Our target was the HECT domain of the rat E3 ubiquitin-protein ligase TRIP12: PDHGYTHDSRAVKFLFEILSSFDNEQQRLFLQFVTGSPRLPVGGFRSLNPPLTIVRKTFESTENPDDFLPSVMTCVNYLKLPDYSSIEIMRDKLLIAAREGQQSFHLS

We started from this minibinder: SKRERRMDELMAKVEAILANAENVTIEEVKELLRLMKELEPLIEKEEAEEAEPEKPINFTERQVRFFIYKHKTKKLVRRLKAEAQ

Folding the sequences together gives this model.
């Protein structure tokens, strides 16, 4: 069955464009969110081990993906990413989730 | 491995150029494009080795960094073409 995304998916392209625009603090927040690490990630993206896995967060037909935050499974570096309608919404929701996750984030 | 060392060497050079993107010369941009062109097949081979068709899409740290470098490189080239006007 379909697990959501391919290399050509709109959401994956949005994600990497957003990541490329992040300043150092935003990169740190994102990496801490995905990995669940309480420490600053030395080496930046070099700290992604295991690899980053992107899973489409699914919703009921009455739900708008734009209303939901991304979530993570930190032990496996999974990012559960809604298929947001715009890059601007994805950027905002990612940063909100990363900042809220800063308070200690455990296995899902 | 020899491929991983080569990728790391190339990525270090790319990162050094991009770190000074505001002051980059045309010659440095030409070198950046050459480095990205040399990196691409190495990244694609790593991707093929990591691929599992029935599993969720994933990205190694090198793949993530490569795609970020690709976006930054495109942005830099666009800026320089606009400045040449």

Nothing was measured in a lab, so every structure and outcome here was a computed prediction.

## Mutant 1

We began with two binder edits, leucine in place of Ile57 and tyrosine in place of Glu61, and computed binding fell far below the start. In the binder's loop, leucine kept the backbone hydrogen bond to target Ile54 but stopped packing against it. On the third helix, tyrosine reached target Phe45 as well as Arg46, whose salt bridge switched from binder Glu15 to Asp8. Neither edit could be blamed alone, and neither was kept.

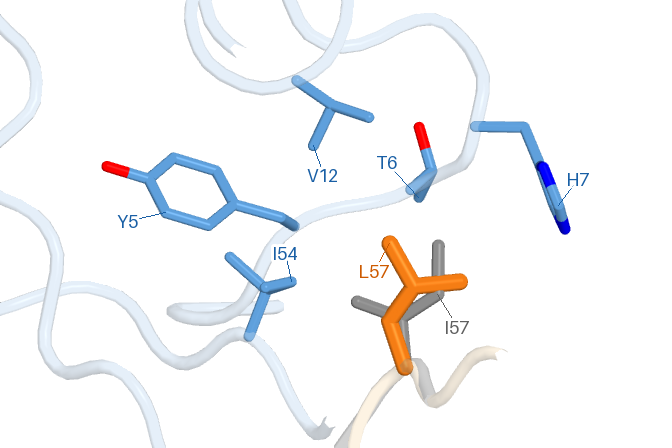
Leucine (orange) in place of Ile57 (gray), with target residues in blue, including Tyr5, His7 and Ile54. Throughout, dashed lines are the polar contacts of just the one model drawn; the text follows the consensus of the predictions, so the two can differ.

## Mutant 2

With alanine in place of Glu61, the binder was predicted to bind better, and it became the best design so far. Both side chains rested against target Arg46, so the contacts offered no clear reason. The glutamate had formed no salt bridge there, and perhaps its charge contributed little.

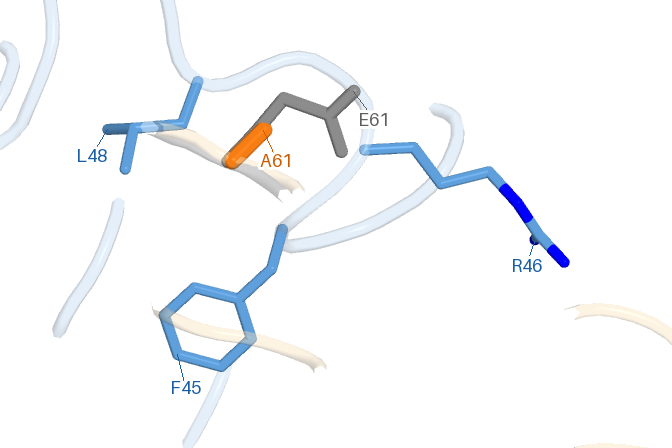
Alanine in place of Glu61, with target Phe45, Arg46 and Leu48.

## Mutant 3

Tyrosine in place of Glu15, on the binder's first helix, was expected to hurt. The glutamate had formed a salt bridge with target Arg46, whereas the uncharged tyrosine found no lasting partner. Losing that charge pair was the likely cost, and Glu15 stayed.

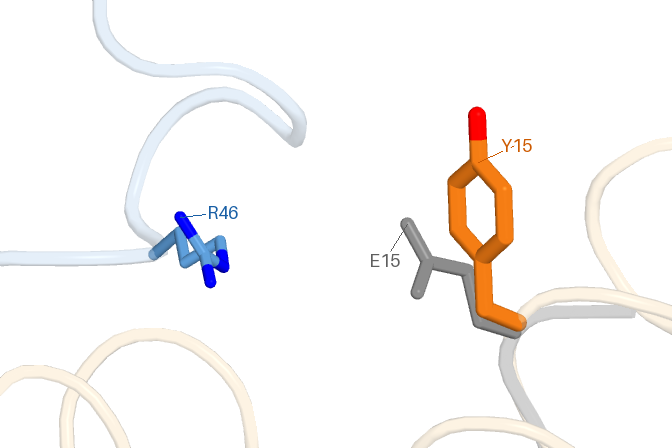
Tyrosine in place of Glu15, with target Arg46.

## Mutant 4

Next came leucine in place of Ile57 with glutamine in place of Val64, a pair predicted to bind far worse. The valine had sat among target Phe16, Phe45 and Leu52, greasy surroundings for a polar amide. But this mutant could not be placed reliably on the target, so that explanation remained a guess. Both edits were dropped.

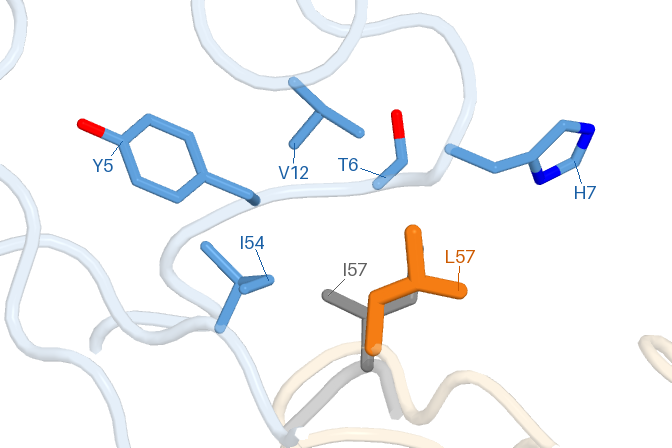
Leucine in place of Ile57, with target Tyr5, His7 and Ile54.

## Mutant 5

Phenylalanine in place of Pro56 sent computed binding sharply down. The ring kept proline's contacts with target Thr53 and Val55 and added Tyr78, but binder Ile57 lost target Tyr5, and binder Asn58 lost target Pro51. Proline's rigidity may have held the loop in shape, and it stayed.

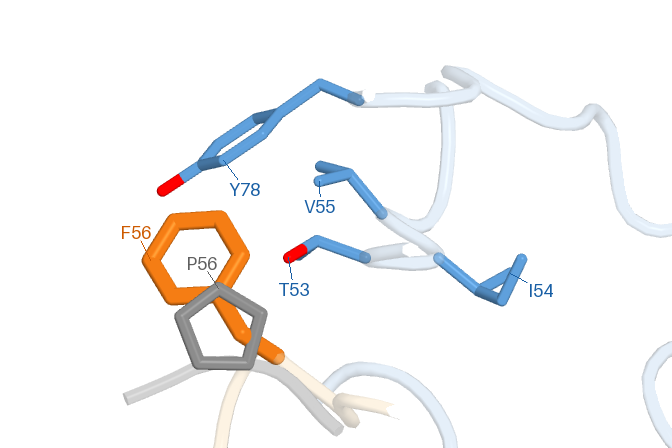
Phenylalanine in place of Pro56, with target Thr53, Val55 and Tyr78.

## Mutant 6

Together, threonine in place of Asn58 and leucine in place of Val64 were expected to hurt badly. Threonine made a hydrogen bond to target Thr53, and leucine kept valine's partners, yet binder His71 and Lys72 both came away from target Ser20. The third helix may have shifted, though this mutant could not separate the edits. Neither went forward.

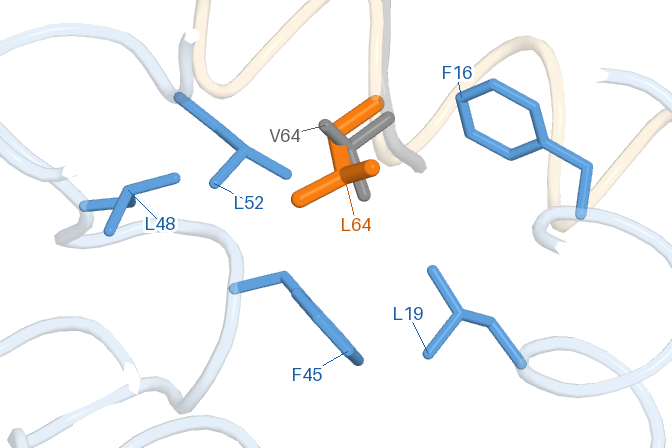
Leucine in place of Val64, with target Phe16, Phe45 and Leu52.

## Mutant 7

With arginine in place of Lys75, computed binding went up. The lysine, on the third helix, had only grazed target Ser20 and Ser21. Arginine settled against both and made hydrogen bonds to the side chain and backbone of Ser20, probably thanks to the several donors on its broad tip. This became the best design so far.

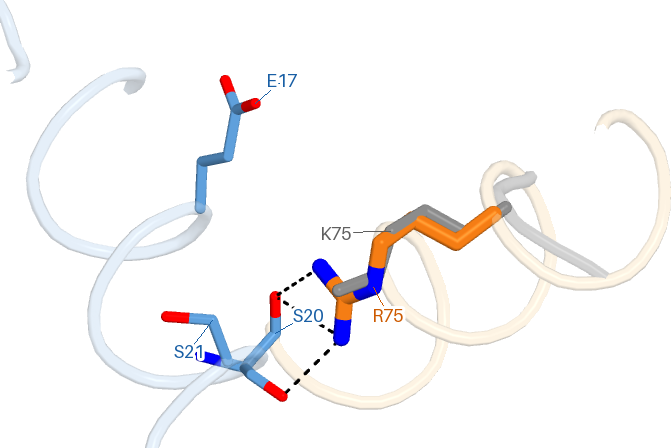
Arginine in place of Lys75, with target Glu17, Ser20 and Ser21.

## Mutant 8

Serine in place of that new Arg75 was predicted to bind worse. Serine made no stable contact, and although binder Lys72 picked up a hydrogen bond to the backbone of target Ser20, it apparently did not compensate. The position seemed to need reach, and arginine remained.

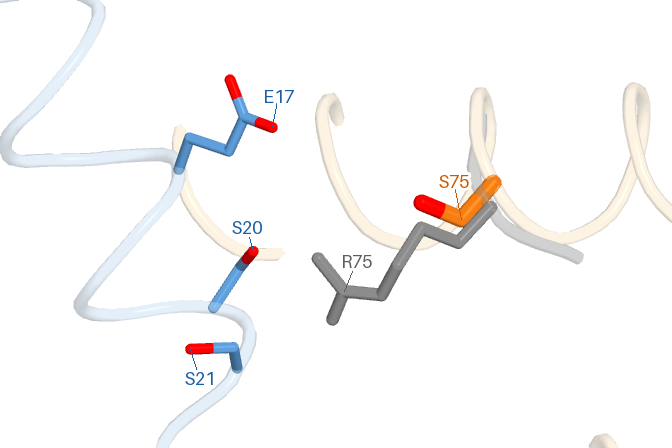
Serine in place of Arg75, with target Glu17, Ser20 and Ser21.

## Mutant 9

Leucine in place of Ile57, now with asparagine in place of His71, was expected to help slightly. Leucine traded packing against target Ile54 for Val12 while keeping its backbone hydrogen bond. Asparagine touched only target Glu17, where histidine had also met Phe16 and Ser20. The small gain belonged to the pair, and both entered the best design so far.

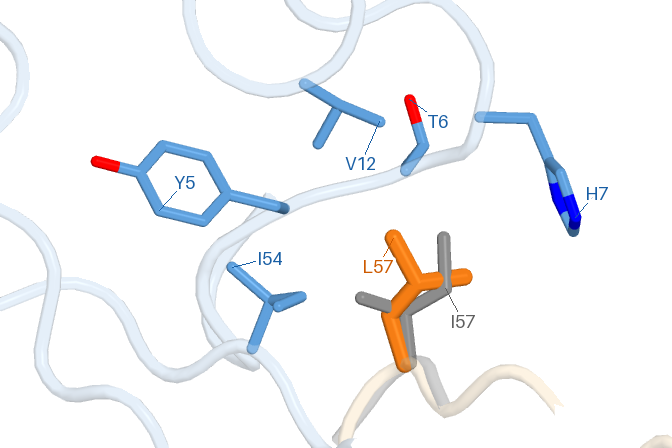
Leucine in place of Ile57, with target His7, Val12 and Ile54.

## Mutant 10

With threonine in place of Phe59 and tryptophan in place of Ala61, computed binding dropped steeply, and no trustworthy arrangement of the complex emerged. The phenylalanine had lain against target His7, Val12, Phe16 and Ile54, and the alanine against Arg46 and Leu48. Removing the first ring, crowding in the second, or both could have been responsible. Neither edit was kept.

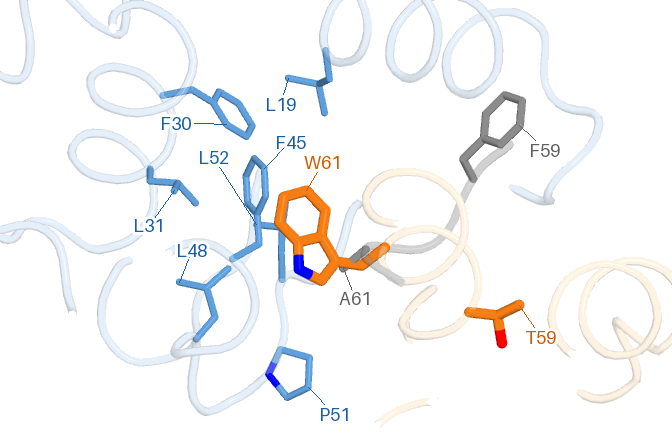
Threonine in place of Phe59 and tryptophan in place of Ala61, with the old binder overlaid on the new pose and target residues including Phe45, Leu48 and Leu52.

## Mutant 11

Lysine in place of Asn71 was expected to hurt. It added a salt bridge to target Glu17 and reached Phe16 and Ser20, but binder Glu47 lost target His7, and binder Arg75 stopped packing against target Ser20. Those losses may have outweighed the local gains, and asparagine stayed.

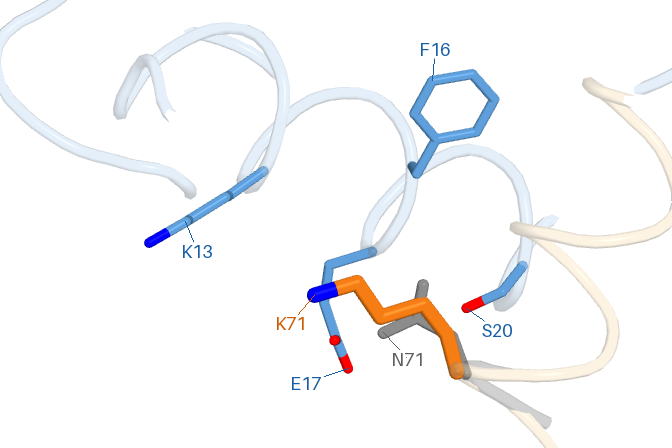
Lysine in place of Asn71, with target Phe16, Glu17 and Ser20.

## Mutant 12

On its own, threonine in place of Asn58 left computed binding about the same and was not adopted. It still touched target Pro51 and exchanged packing against Thr53 for a hydrogen bond, seemingly an even trade. That cast suspicion on the other edit in mutant 6.

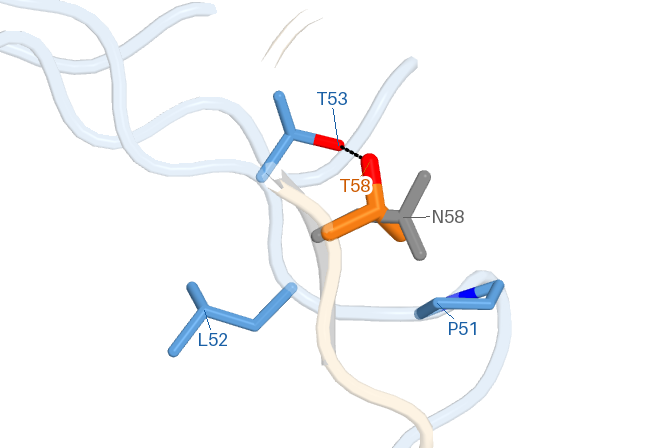
Threonine in place of Asn58, with target Pro51, Leu52 and Thr53.

## Mutant 13

Methionine in place of Glu47, on the binder's second helix, was predicted to bind better and joined the best design so far. Glutamate had touched target His7 and made a hydrogen bond to it, while methionine had no persistent target contact. The contacts did not explain this gain.

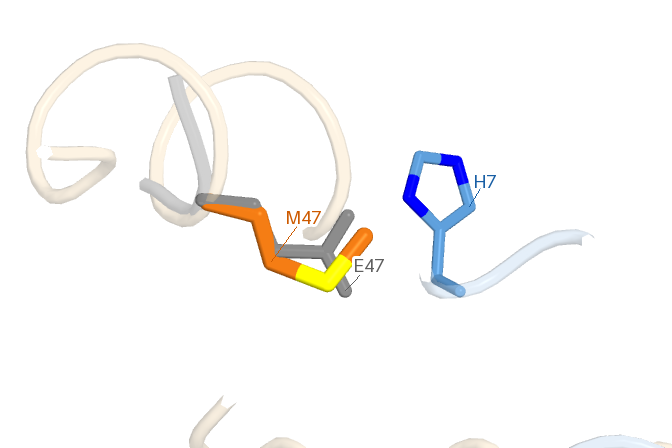
Methionine in place of Glu47, with target His7.

## Mutant 14

Phenylalanine in place of Ile68 was expected to hurt greatly. It kept target Leu19, Ser20 and Phe45 and added Phe16, but binder Leu57 and Phe59 lost target His7, and binder Val64 lost target Leu52. The larger ring probably wedged the surfaces apart. Isoleucine was retained.

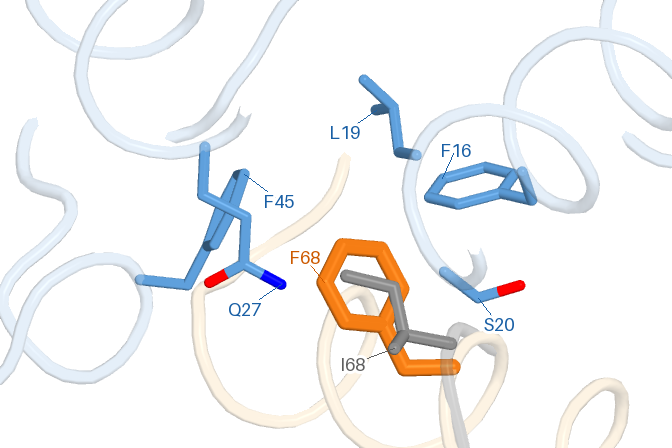
Phenylalanine in place of Ile68, with target Phe16, Leu19, Ser20 and Phe45.

## Mutant 15

With tyrosine in place of Arg65, computed binding went down. Tyrosine still lay against target Phe45 and Arg46, removed a positive charge beside the latter, and added hydrogen bonds to the target backbone at Gly43 and Phe45. All that looked favorable, leaving the decline unexplained. Arginine stayed.

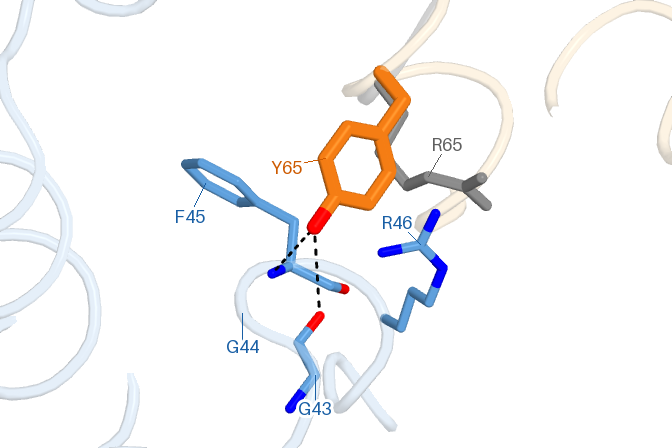
Tyrosine in place of Arg65, with target Gly43, Phe45 and Arg46.

## Mutant 16

A mutant with glycine in place of Glu15 and aspartate in place of Arg65 was predicted to bind worse and was set aside. The salt bridge to target Arg46 vanished, and the short aspartate, despite its complementary charge, made no replacement and only brushed target Phe45. Either loss could have mattered.

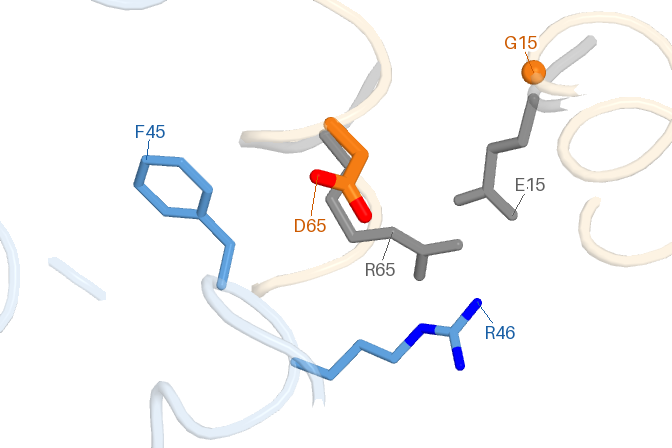
Glycine in place of Glu15 and aspartate in place of Arg65, with target Phe45 and Arg46.

## Mutant 17

Leucine in place of Val64, this time alone, lowered computed binding. It met the same target residues, Phe16, Phe45 and Leu52, while binder Pro56 lost target Tyr78. Together with mutant 6, this suggested a hydrophobic site sized for valine, which we kept.

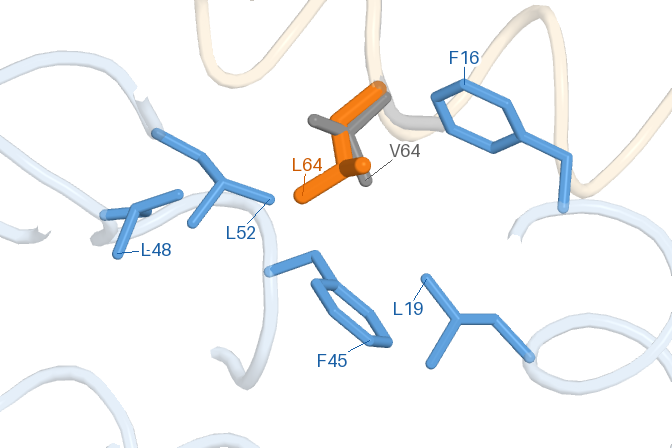
Leucine in place of Val64, with target Phe16, Phe45 and Leu52.

## Mutant 18

Phenylalanine in place of Leu57 was expected to hurt. The backbone hydrogen bond to target Ile54 survived, as did contact with Thr6 and His7, but Tyr5 and Val12 were lost. A flat ring seemed to fit less well than a branched side chain, so leucine remained.

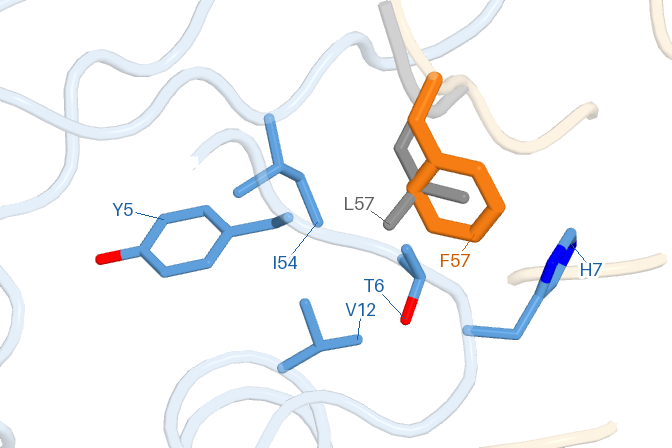
Phenylalanine in place of Leu57, with target Tyr5, His7, Val12 and Ile54.

## Mutant 19

Glutamate in place of Asn71 made little difference to computed binding and was not carried forward. It added contact with target Phe16 but brought a negative charge beside target Glu17, and the two effects may have cancelled.

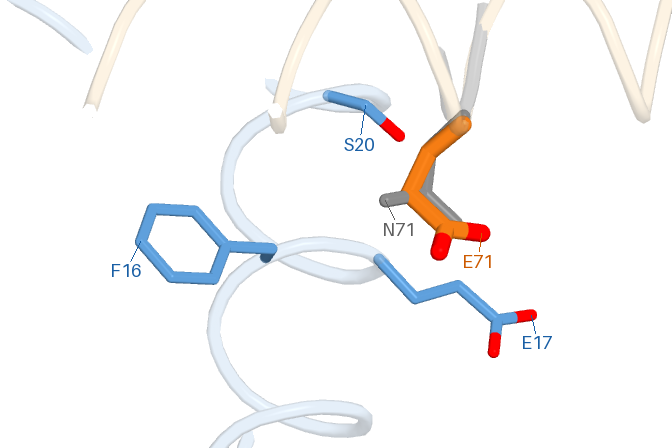
Glutamate in place of Asn71, with target Phe16, Glu17 and Ser20.

## What the predictions favored

The best design overall was mutant 13, predicted to bind far better than the start. It carried Met47, Leu57, Ala61, Asn71 and Arg75: SKRERRMDELMAKVEAILANAENVTIEEVKELLRLMKELEPLIEKEMAEEAEPEKPLNFTARQVRFFIYKNKTKRLVRRLKAEAQ

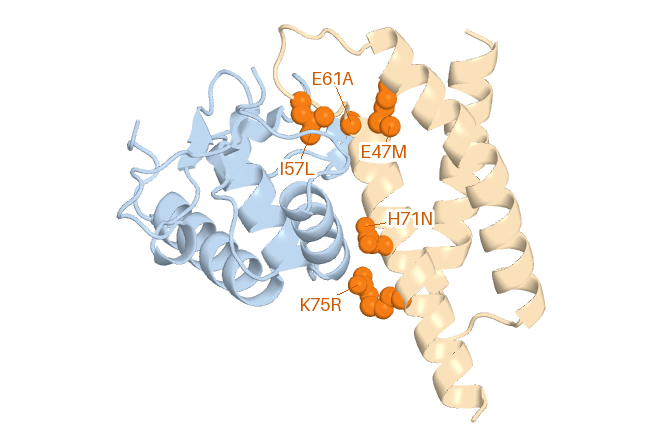
The final complex, with the target pale blue, the binder pale orange and side chains that differ from the start as orange spheres.

So what did this target want? The binder's loop and third helix carried most of the modelled interface. In the loop, the predictions favored proline at 56 and a branched hydrophobic residue at 57. They also appeared to favor phenylalanine at 59, although it was never edited alone. Binder positions 57 and 59 made backbone hydrogen bonds to target Ile54 and Leu52.

Along the helix, they favored a small alanine at 61, with valine at 64 and isoleucine at 68 against the target's hydrophobic patch around Phe45. Arginine was preferred at 65, and also at 75, where it made hydrogen bonds to target Ser20. Elsewhere, they favored glutamate at binder position 15, paired with target Arg46, and methionine over glutamate at binder position 47. The binder tolerated threonine at 58 and glutamate at 71.

The things to avoid, by these predictions, were phenylalanine at 56, 57 or 68, extra bulk at 64, lysine at 71, and giving up the polar contacts at 15 and 75. Several edits added contacts locally and still lowered computed binding, so fit across the whole interface seemed to matter more.